The target is an NlpE N-terminal domain-containing protein from Pedobacter.

Target sequence: MKISTTLLILLILSFCSCKKESLTSDLSDVVLNNKGILRVECSDCQISYSVQNKDYNVNVKDGSEDIAFFYASDFNLKTQVKSLEAQGIRLMVIDSYGRVVSNELNSCAKGEVREGSFRINAR

Starting nanobody, numbered sequentially: DVQLQASGGGSVQAGGSLRLSCVASQNIFSSAFVGWYRQVPGSQRERVALIHQQNIKYAGSVEGRFTISRDNAKNSIYLQMNNLKPEDSAVYYCRAKGIDEYWGQGTQVTVSS

Structure prediction before any mutation:
């Protein structure tokens, strides 16, 4: 099955393999929900997060990545960041109004896992 | 538009030294993930050295032999490569990544035994 648009359409509507932002829940989520941003800066880390009882996992390497999350109502965004080498990791959480909910820089050892919980208000 | 220009490659005998330079057309190295990567044909690019803020990291295979540095006044980064080995032969690319990613065009390093 080709994408194109499928999801491009479909999924697109959001994006490709793997990375979605990605691939399954897709365009309709983008259009109908508030969009927040997880901005992760690290040299080698994994971030996991949950929104509306769906779990997501993203690998980040040697840079800063903006990871969109979509929500309809107030919730607590739960995150887990696993450090894959000794590094500083910055996690920034931005809501759909551009409000900075959190902006933390932590020094992490290799294998260290840091958990976070952030209140996201839809209004 | 940001341009990265890499230079300083060449051919040397094992044990020799080279210094690579990368000049950016704008001041982008002070706040980004900035580094040198290398690639042998048929393989993926591998990280050689990385600066982010005050932290510097090296690939294990080059630690102690290579030194990355940054001169923000000249919009430049450098890679001093000492005690070169044949396995260091590759195309070396400079990179800057914040939200946007920029790569230099590459400079060839060839180390003969």
């Amino acid at each position: 099955m080709k994408i194109s648009t499928t999801l491009l359409i479909l999924l697109i509507l959001s994006f490709c393999s793997c990375k979605k932002e990605s691939l399954t829940s897709d365009l309709s989520d983008v259009v109908l929900n508030n969009k927040g941003i997880l901005r992760v800066e690290c040299s080698d880390c994994q971030i996991s997060y949950s929104v509306q009882n769906k779990d997501y996992n993203v690998n980040v390497k040697d840079g800063s990545e903006d990871i969109a999350f979509f929500y309809a109502s107030d919730f607590n965004l739960k995150t887990q960041v696993k450090s894959l080498e000794a590094q500083g990791i910055r996690l920034m959480v931005i809501d759909s109004y551009g409000r900075v909910v959190s902006n933390e820089l932590n020094s992490c050892a290799k294998g260290e896992v840091r958990e976070g919980s952030f209140r996201i208000n839809a209004r | 538009d940001v341009q990265l220009q890499a230079s300083g490659g060449g051919s040397v005998q094992a044990g020799g030294s080279l210094r690579l330079s990368c000049v950016a057309s704008q001041n982008i190295f002070s706040s980004a993930f900035v580094g040198w990567y290398r690639q042998v044909p048929g393989s993926q690019r591998e990280r050689v050295a990385l600066i982010h803020q005050q932290n510097i990291k090296y690939a294990g295979s080059v630690e102690g032999r290579f030194t990355i540095s940054r001169d923000n006044a000249k919009n430049s980064i450098y890679l001093q490569m000492n005690n070169l080995k044949p396995e260091d032969s590759a195309v070396y690319y400079c990179r800057a990544k914040g939200i946007d990613e920029y790569w230099g065009q590459g400079t060839q390093v060839t180390v003969s035994s």

All structures and binding changes here are computed predictions, not experimental observations.

Problem: Might the nanobody's Ala32Pro variant be expected to bind the target more poorly?

Solution: No, it should bind better. In CDR1, Ala32 has no steady contact, while proline grazes the target's Glu41. The binder's Arg47, His52 and Gln53 gain contacts along target residues Glu41 to Ser43, though its Lys97 lets go of the target's Ser64 and Glu65. Proline's rigid ring may help seat the loops. This becomes the working design.

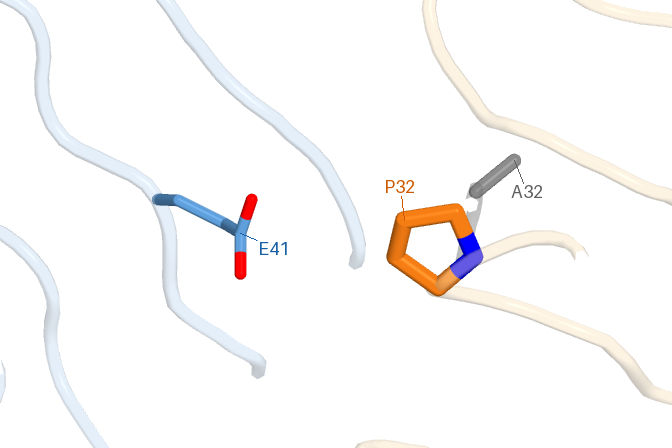
Ala32Pro beside the target's Glu41, with the old side chain gray, the new one orange and target residues blue. Throughout, dashed lines are the polar contacts of just the one model drawn; a bond that most other predictions lack is treated as absent in the text.

Problem: Judge the Ser31Leu/Gly98Asp candidate: does predicted binding drop?

Solution: Yes, it drops. Position 31 in CDR1 stays clear of the target, and Asp98 in CDR3 only brushes the target's Ser64, which glycine did not steadily touch. The aspartate may lack a good partner, but the contacts leave the decline unexplained. Neither swap is kept.

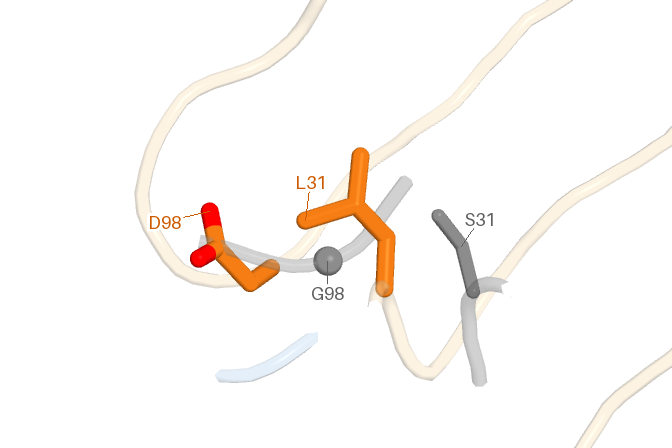
Gly98Asp and Ser31Leu, with no target residue close enough to draw.

Problem: What is your verdict on Gln53Arg/Ile99Leu: a help, a hindrance or neither for predicted binding?

Solution: Neither, really. In CDR2, Gln53's hydrogen bond to the target's Glu41 becomes a salt bridge, but the arginine also nears the target's positive Arg90, so attraction and repulsion may cancel. In CDR3, Leu99 skims the target where isoleucine made no steady contact. The working design stands.

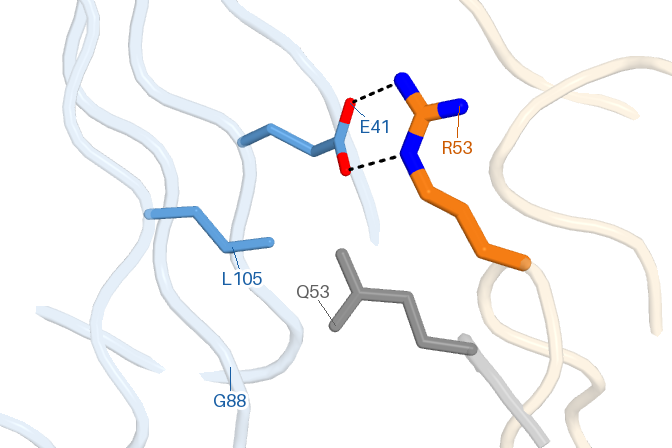
Gln53Arg with the target's Glu41, Gly88 and Leu105.

Problem: Is Gln53Arg/Asn55Tyr/Ile99Leu expected to enhance or reduce affinity?

Solution: It is expected to enhance it. Only Asn55Tyr separates this candidate from the previous one, so it earns the credit in this setting. Asn55 in CDR2 has no steady partner, whereas tyrosine lies against the target's Gln87 and Gly88 and hydrogen-bonds to its Ser107. Glycine, lacking a side chain, leaves room for a flat ring. All three swaps are carried forward.

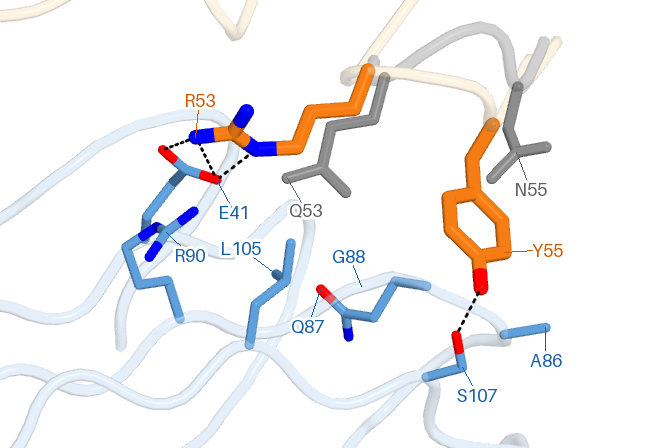
Gln53Arg and Asn55Tyr among the target's Glu41, Gln87, Gly88, Arg90 and Ser107.

Problem: Might Arg53Asp be expected to weaken binding?

Solution: Yes, poorer binding is expected. Reversing the charge trades a salt bridge with the target's Glu41 for one with its Arg90, and puts like charge beside Glu41. The binder's His52 and Arg47 also lose contacts with target Cys42 and Ser43, suggesting a shift away from that stretch. Arg53 stays.

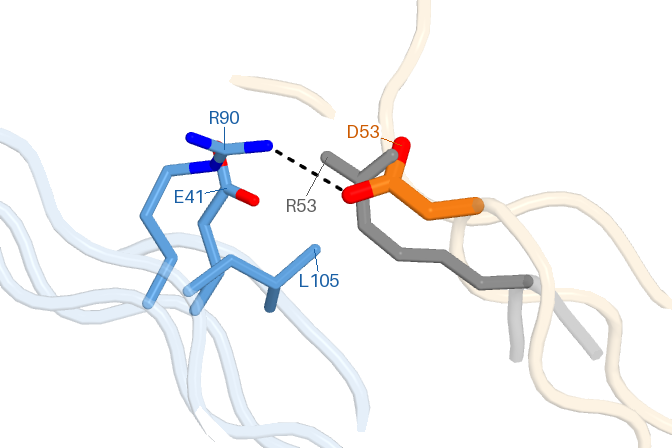
Arg53Asp with the target's Glu41, Arg90 and Leu105.

Problem: Does predicted binding drop with Pro32Leu/Arg53Asn/Tyr55Arg?

Solution: No, it holds steady. Leu32 and Asn53 lose touch with the target's Glu41, and Arg55 only skims the patch tyrosine covered. New contacts may compensate, including a salt bridge from the binder's Lys57 to target Glu85 and a hydrogen bond from its Lys97 to the backbone of target Ser64. The working design is unchanged.

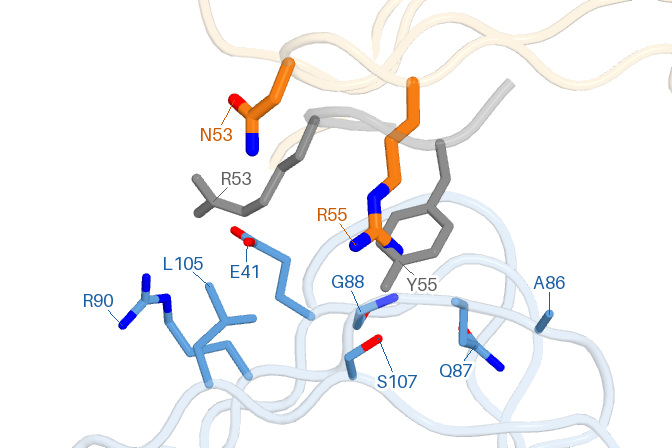
Tyr55Arg and Arg53Asn near the target's Glu41, Gln87, Gly88 and Ser107.

Problem: On the current working design, is Ser31Leu/Gly98Asp a help, a hindrance or neither?

Solution: A predicted help. Leu31 still has no partner, but Asp98 now hydrogen-bonds to the target's Ser64, backbone to backbone and through a further bond, despite nearby negative charge from target Glu41. The binder's Leu99 settles against Ser64 too. This pair fared worse earlier, so its value evidently depends on the swaps adopted since. Both are kept.

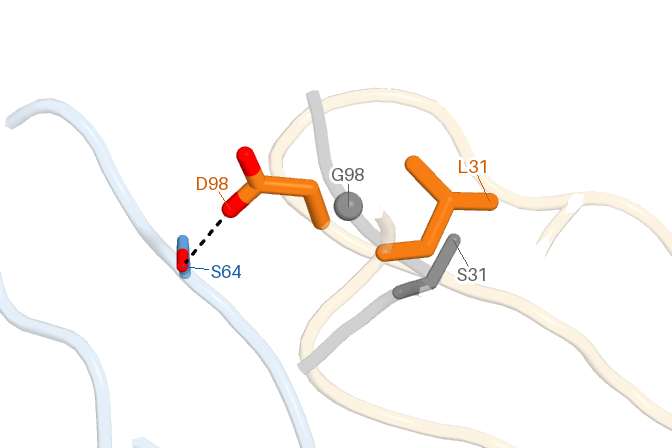
Gly98Asp and Ser31Leu, with the target's Ser64.

Problem: Should Arg95Gly/Asp98Ser raise or lower affinity?

Solution: It is expected to lower it sharply. Glycine gives up Arg95's packing and hydrogen bond to the backbone of target Asp62. Ser98 keeps the backbone pairing with target Ser64 but loses the additional bond. Glycine might also loosen the base of CDR3, though the two effects cannot be separated. Both swaps are dropped.

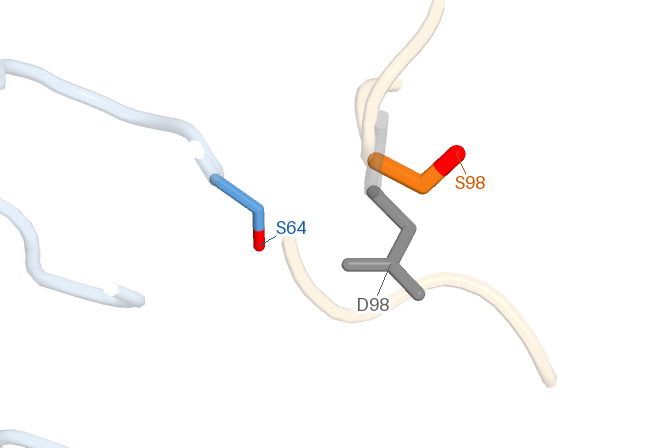
Asp98Ser beside the target's Ser64.

Problem: Might the Lys57Asn/Asp98Glu candidate bind more poorly?

Solution: Yes, it is predicted to. In CDR2, Asn57 preserves lysine's contacts with the target's Glu85 and Ala86. Glu98, however, loses aspartate's hydrogen bonds to target Ser64. The extra length at 98 is the likelier culprit, since the charge there is unchanged. Neither swap is adopted.

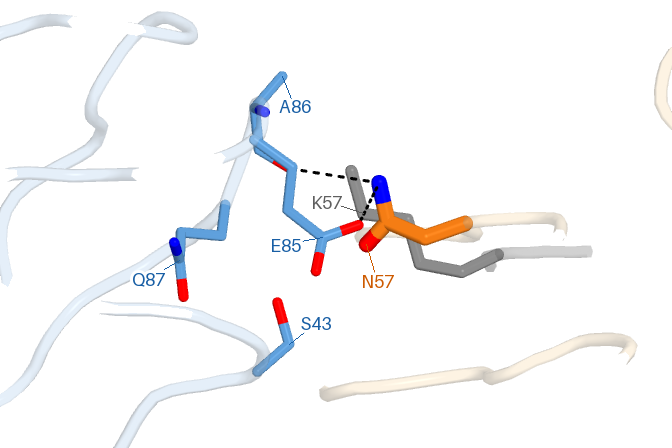
Lys57Asn with the target's Ser43, Glu85, Ala86 and Gln87.

Problem: Judge Leu50Asn/Tyr55Phe/Asp98Arg: does predicted binding fall?

Solution: Yes, steeply. Position 50 in CDR2 touches the target only lightly either way. Phe55 still packs but lacks the hydroxyl that bonded to target Ser107. Arg98 forfeits the bonds to target Ser64 and brings positive charge near target Arg39. Any of these could contribute, and none is kept.

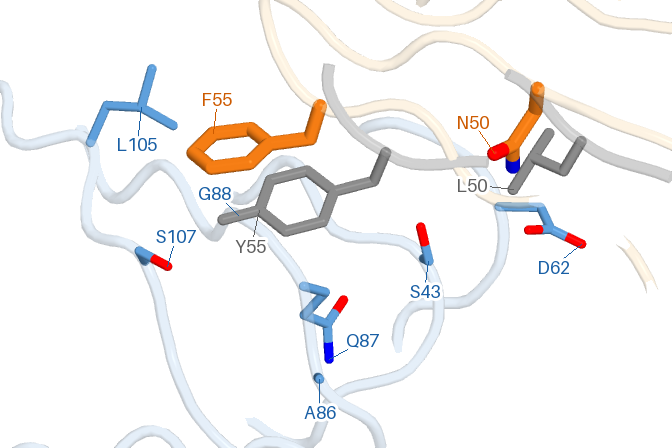
Tyr55Phe and Leu50Asn with the target's Ser43, Asp62, Gly88, Leu105 and Ser107.

Problem: Your verdict on Asp98Leu: help, hindrance or neither?

Solution: A large hindrance, the model predicts. Leucine is close to aspartate in shape, but its side chain cannot hydrogen-bond, and it merely grazes the target's Ser64. Even the backbone pairing goes. Those bonds appear to outweigh any repulsion from target Glu41, so Asp98 stays.

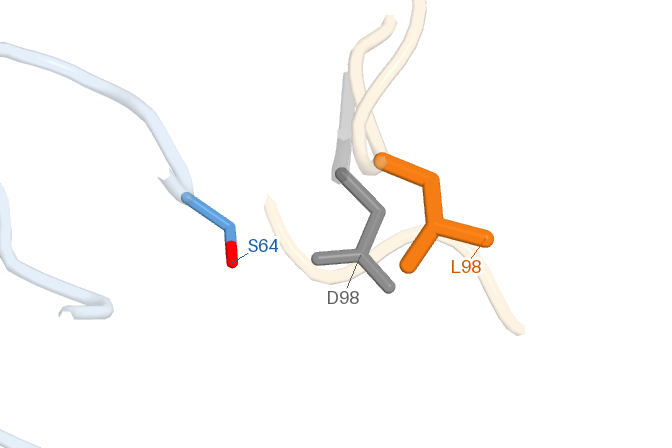
Asp98Leu beside the target's Ser64.

Problem: Is Asp100Leu expected to be affinity-enhancing or affinity-reducing?

Solution: It is expected to be reducing. Neither side chain at this CDR3 position steadily touches the target, so contacts offer no explanation. An effect on loop shape is possible. The working design keeps Asp100.

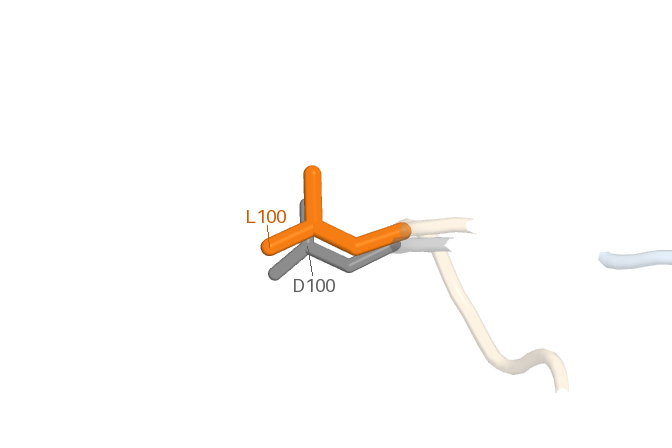
Asp100Leu, with no target residue close enough to draw.

Problem: Might Phe33Leu be expected to bind more poorly?

Solution: Yes, much poorer binding is expected. Phe33 in CDR1 spans two stretches of the target, Glu41 to Ser43 and Asp62 to Gly63. The smaller leucine no longer reaches Cys42 or Ser43 there, suggesting that hydrophobicity alone cannot replace the broad ring. Phe33 stays.

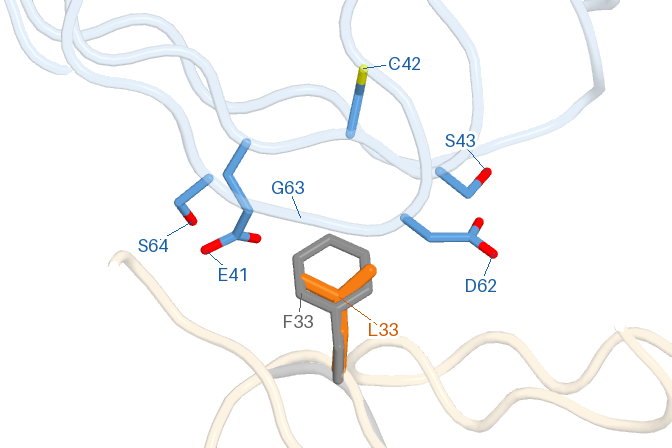
Phe33Leu with the target's Glu41 to Ser43 and Asp62 to Ser64.

Problem: Does predicted binding drop for the Tyr55Glu/Asp98Gly/Leu99Ile candidate?

Solution: Yes, it drops a long way. Glu55 hardly meets the target's Gln87 and Gly88 and misses its Ser107. Gly98 and Ile99 give up their predecessors' hold on target residues Ser64 to Asp66. Two parts of the interface thin out together, so no single swap takes the blame. All are discarded.

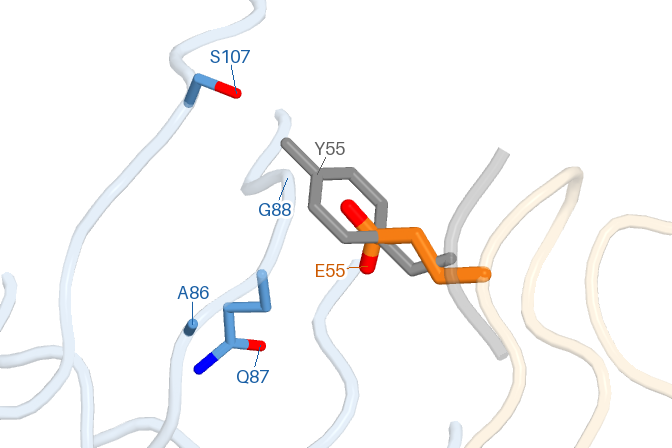
Tyr55Glu with the target's Ala86, Gln87, Gly88 and Ser107.

Problem: Is Ser30Gly/Arg95Ser a help, a hindrance or neither for binding?

Solution: A predicted help. Position 30 in CDR1 has no steady contact before or after, and Ser95 surrenders arginine's contacts with target Asp62. Nothing new forms to explain the gain, and neither swap can be credited alone. Arg95 is evidently dispensable here, so losing its contacts probably does not account by itself for the Arg95Gly/Asp98Ser result. Both swaps join the working design.

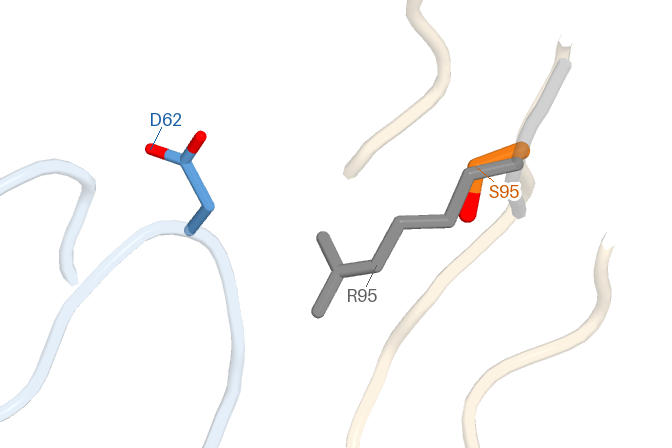
Arg95Ser beside the target's Asp62.

Problem: Would you expect His52Arg/Asp98Gly to enhance or reduce affinity?

Solution: It is expected to reduce it greatly. His52 in CDR2 hydrogen-bonds to the target's Glu41 and rests against its Cys42, while Asp98 holds target Ser64. With both replaced, the model cannot place the binder reliably, so the new contacts are unknown. Neither swap is kept.

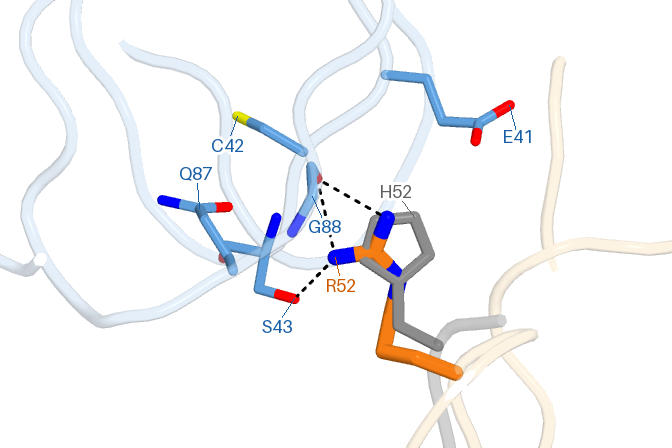
His52Arg with the target's Glu41, Cys42, Ser43, Gln87 and Gly88.

The best design overall carries Ser30Gly/Ser31Leu/Ala32Pro/Gln53Arg/Asn55Tyr/Arg95Ser/Gly98Asp/Ile99Leu. It is predicted to bind far better than the start, with a confidently modelled interface.

Final sequence: DVQLQASGGGSVQAGGSLRLSCVASQNIFGLPFVGWYRQVPGSQRERVALIHRQYIKYAGSVEGRFTISRDNAKNSIYLQMNNLKPEDSAVYYCSAKDLDEYWGQGTQVTVSS

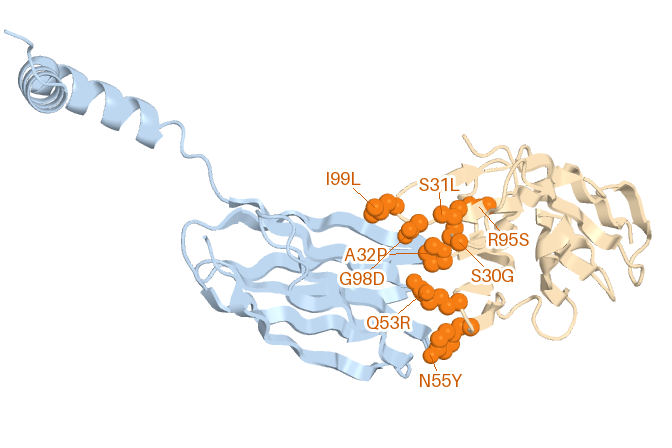
The final complex, target pale blue and binder pale orange, with side chains that differ from the start as orange spheres.

The predictions favor a binder with a broad aromatic ring at 33, bridging the target's Glu41 to Ser43 and Asp62 to Gly63. Once the swaps at 53, 55 and 99 are present, they also favor aspartate at 98, short and able to hydrogen-bond to target Ser64, with Leu99 packed alongside. Tyrosine at 55 covers target Gln87 and Gly88 and bonds to Ser107, while Pro32, His52 and Arg53 gather around target Glu41, although one candidate replaces 32, 53 and 55 together at little predicted cost.

The binder's framework residues Tyr37 and Arg47, never swapped, supply a hydrogen bond to target Asp62 and salt bridges to target Asp62 and Glu85, and its Lys57 bonds to the backbone of target Ala86.

The predictions argue against leucine at 33, 98 or 100 and against aspartate at 53. They also favor judging each swap in its setting, because the same pair can hurt one design and help another.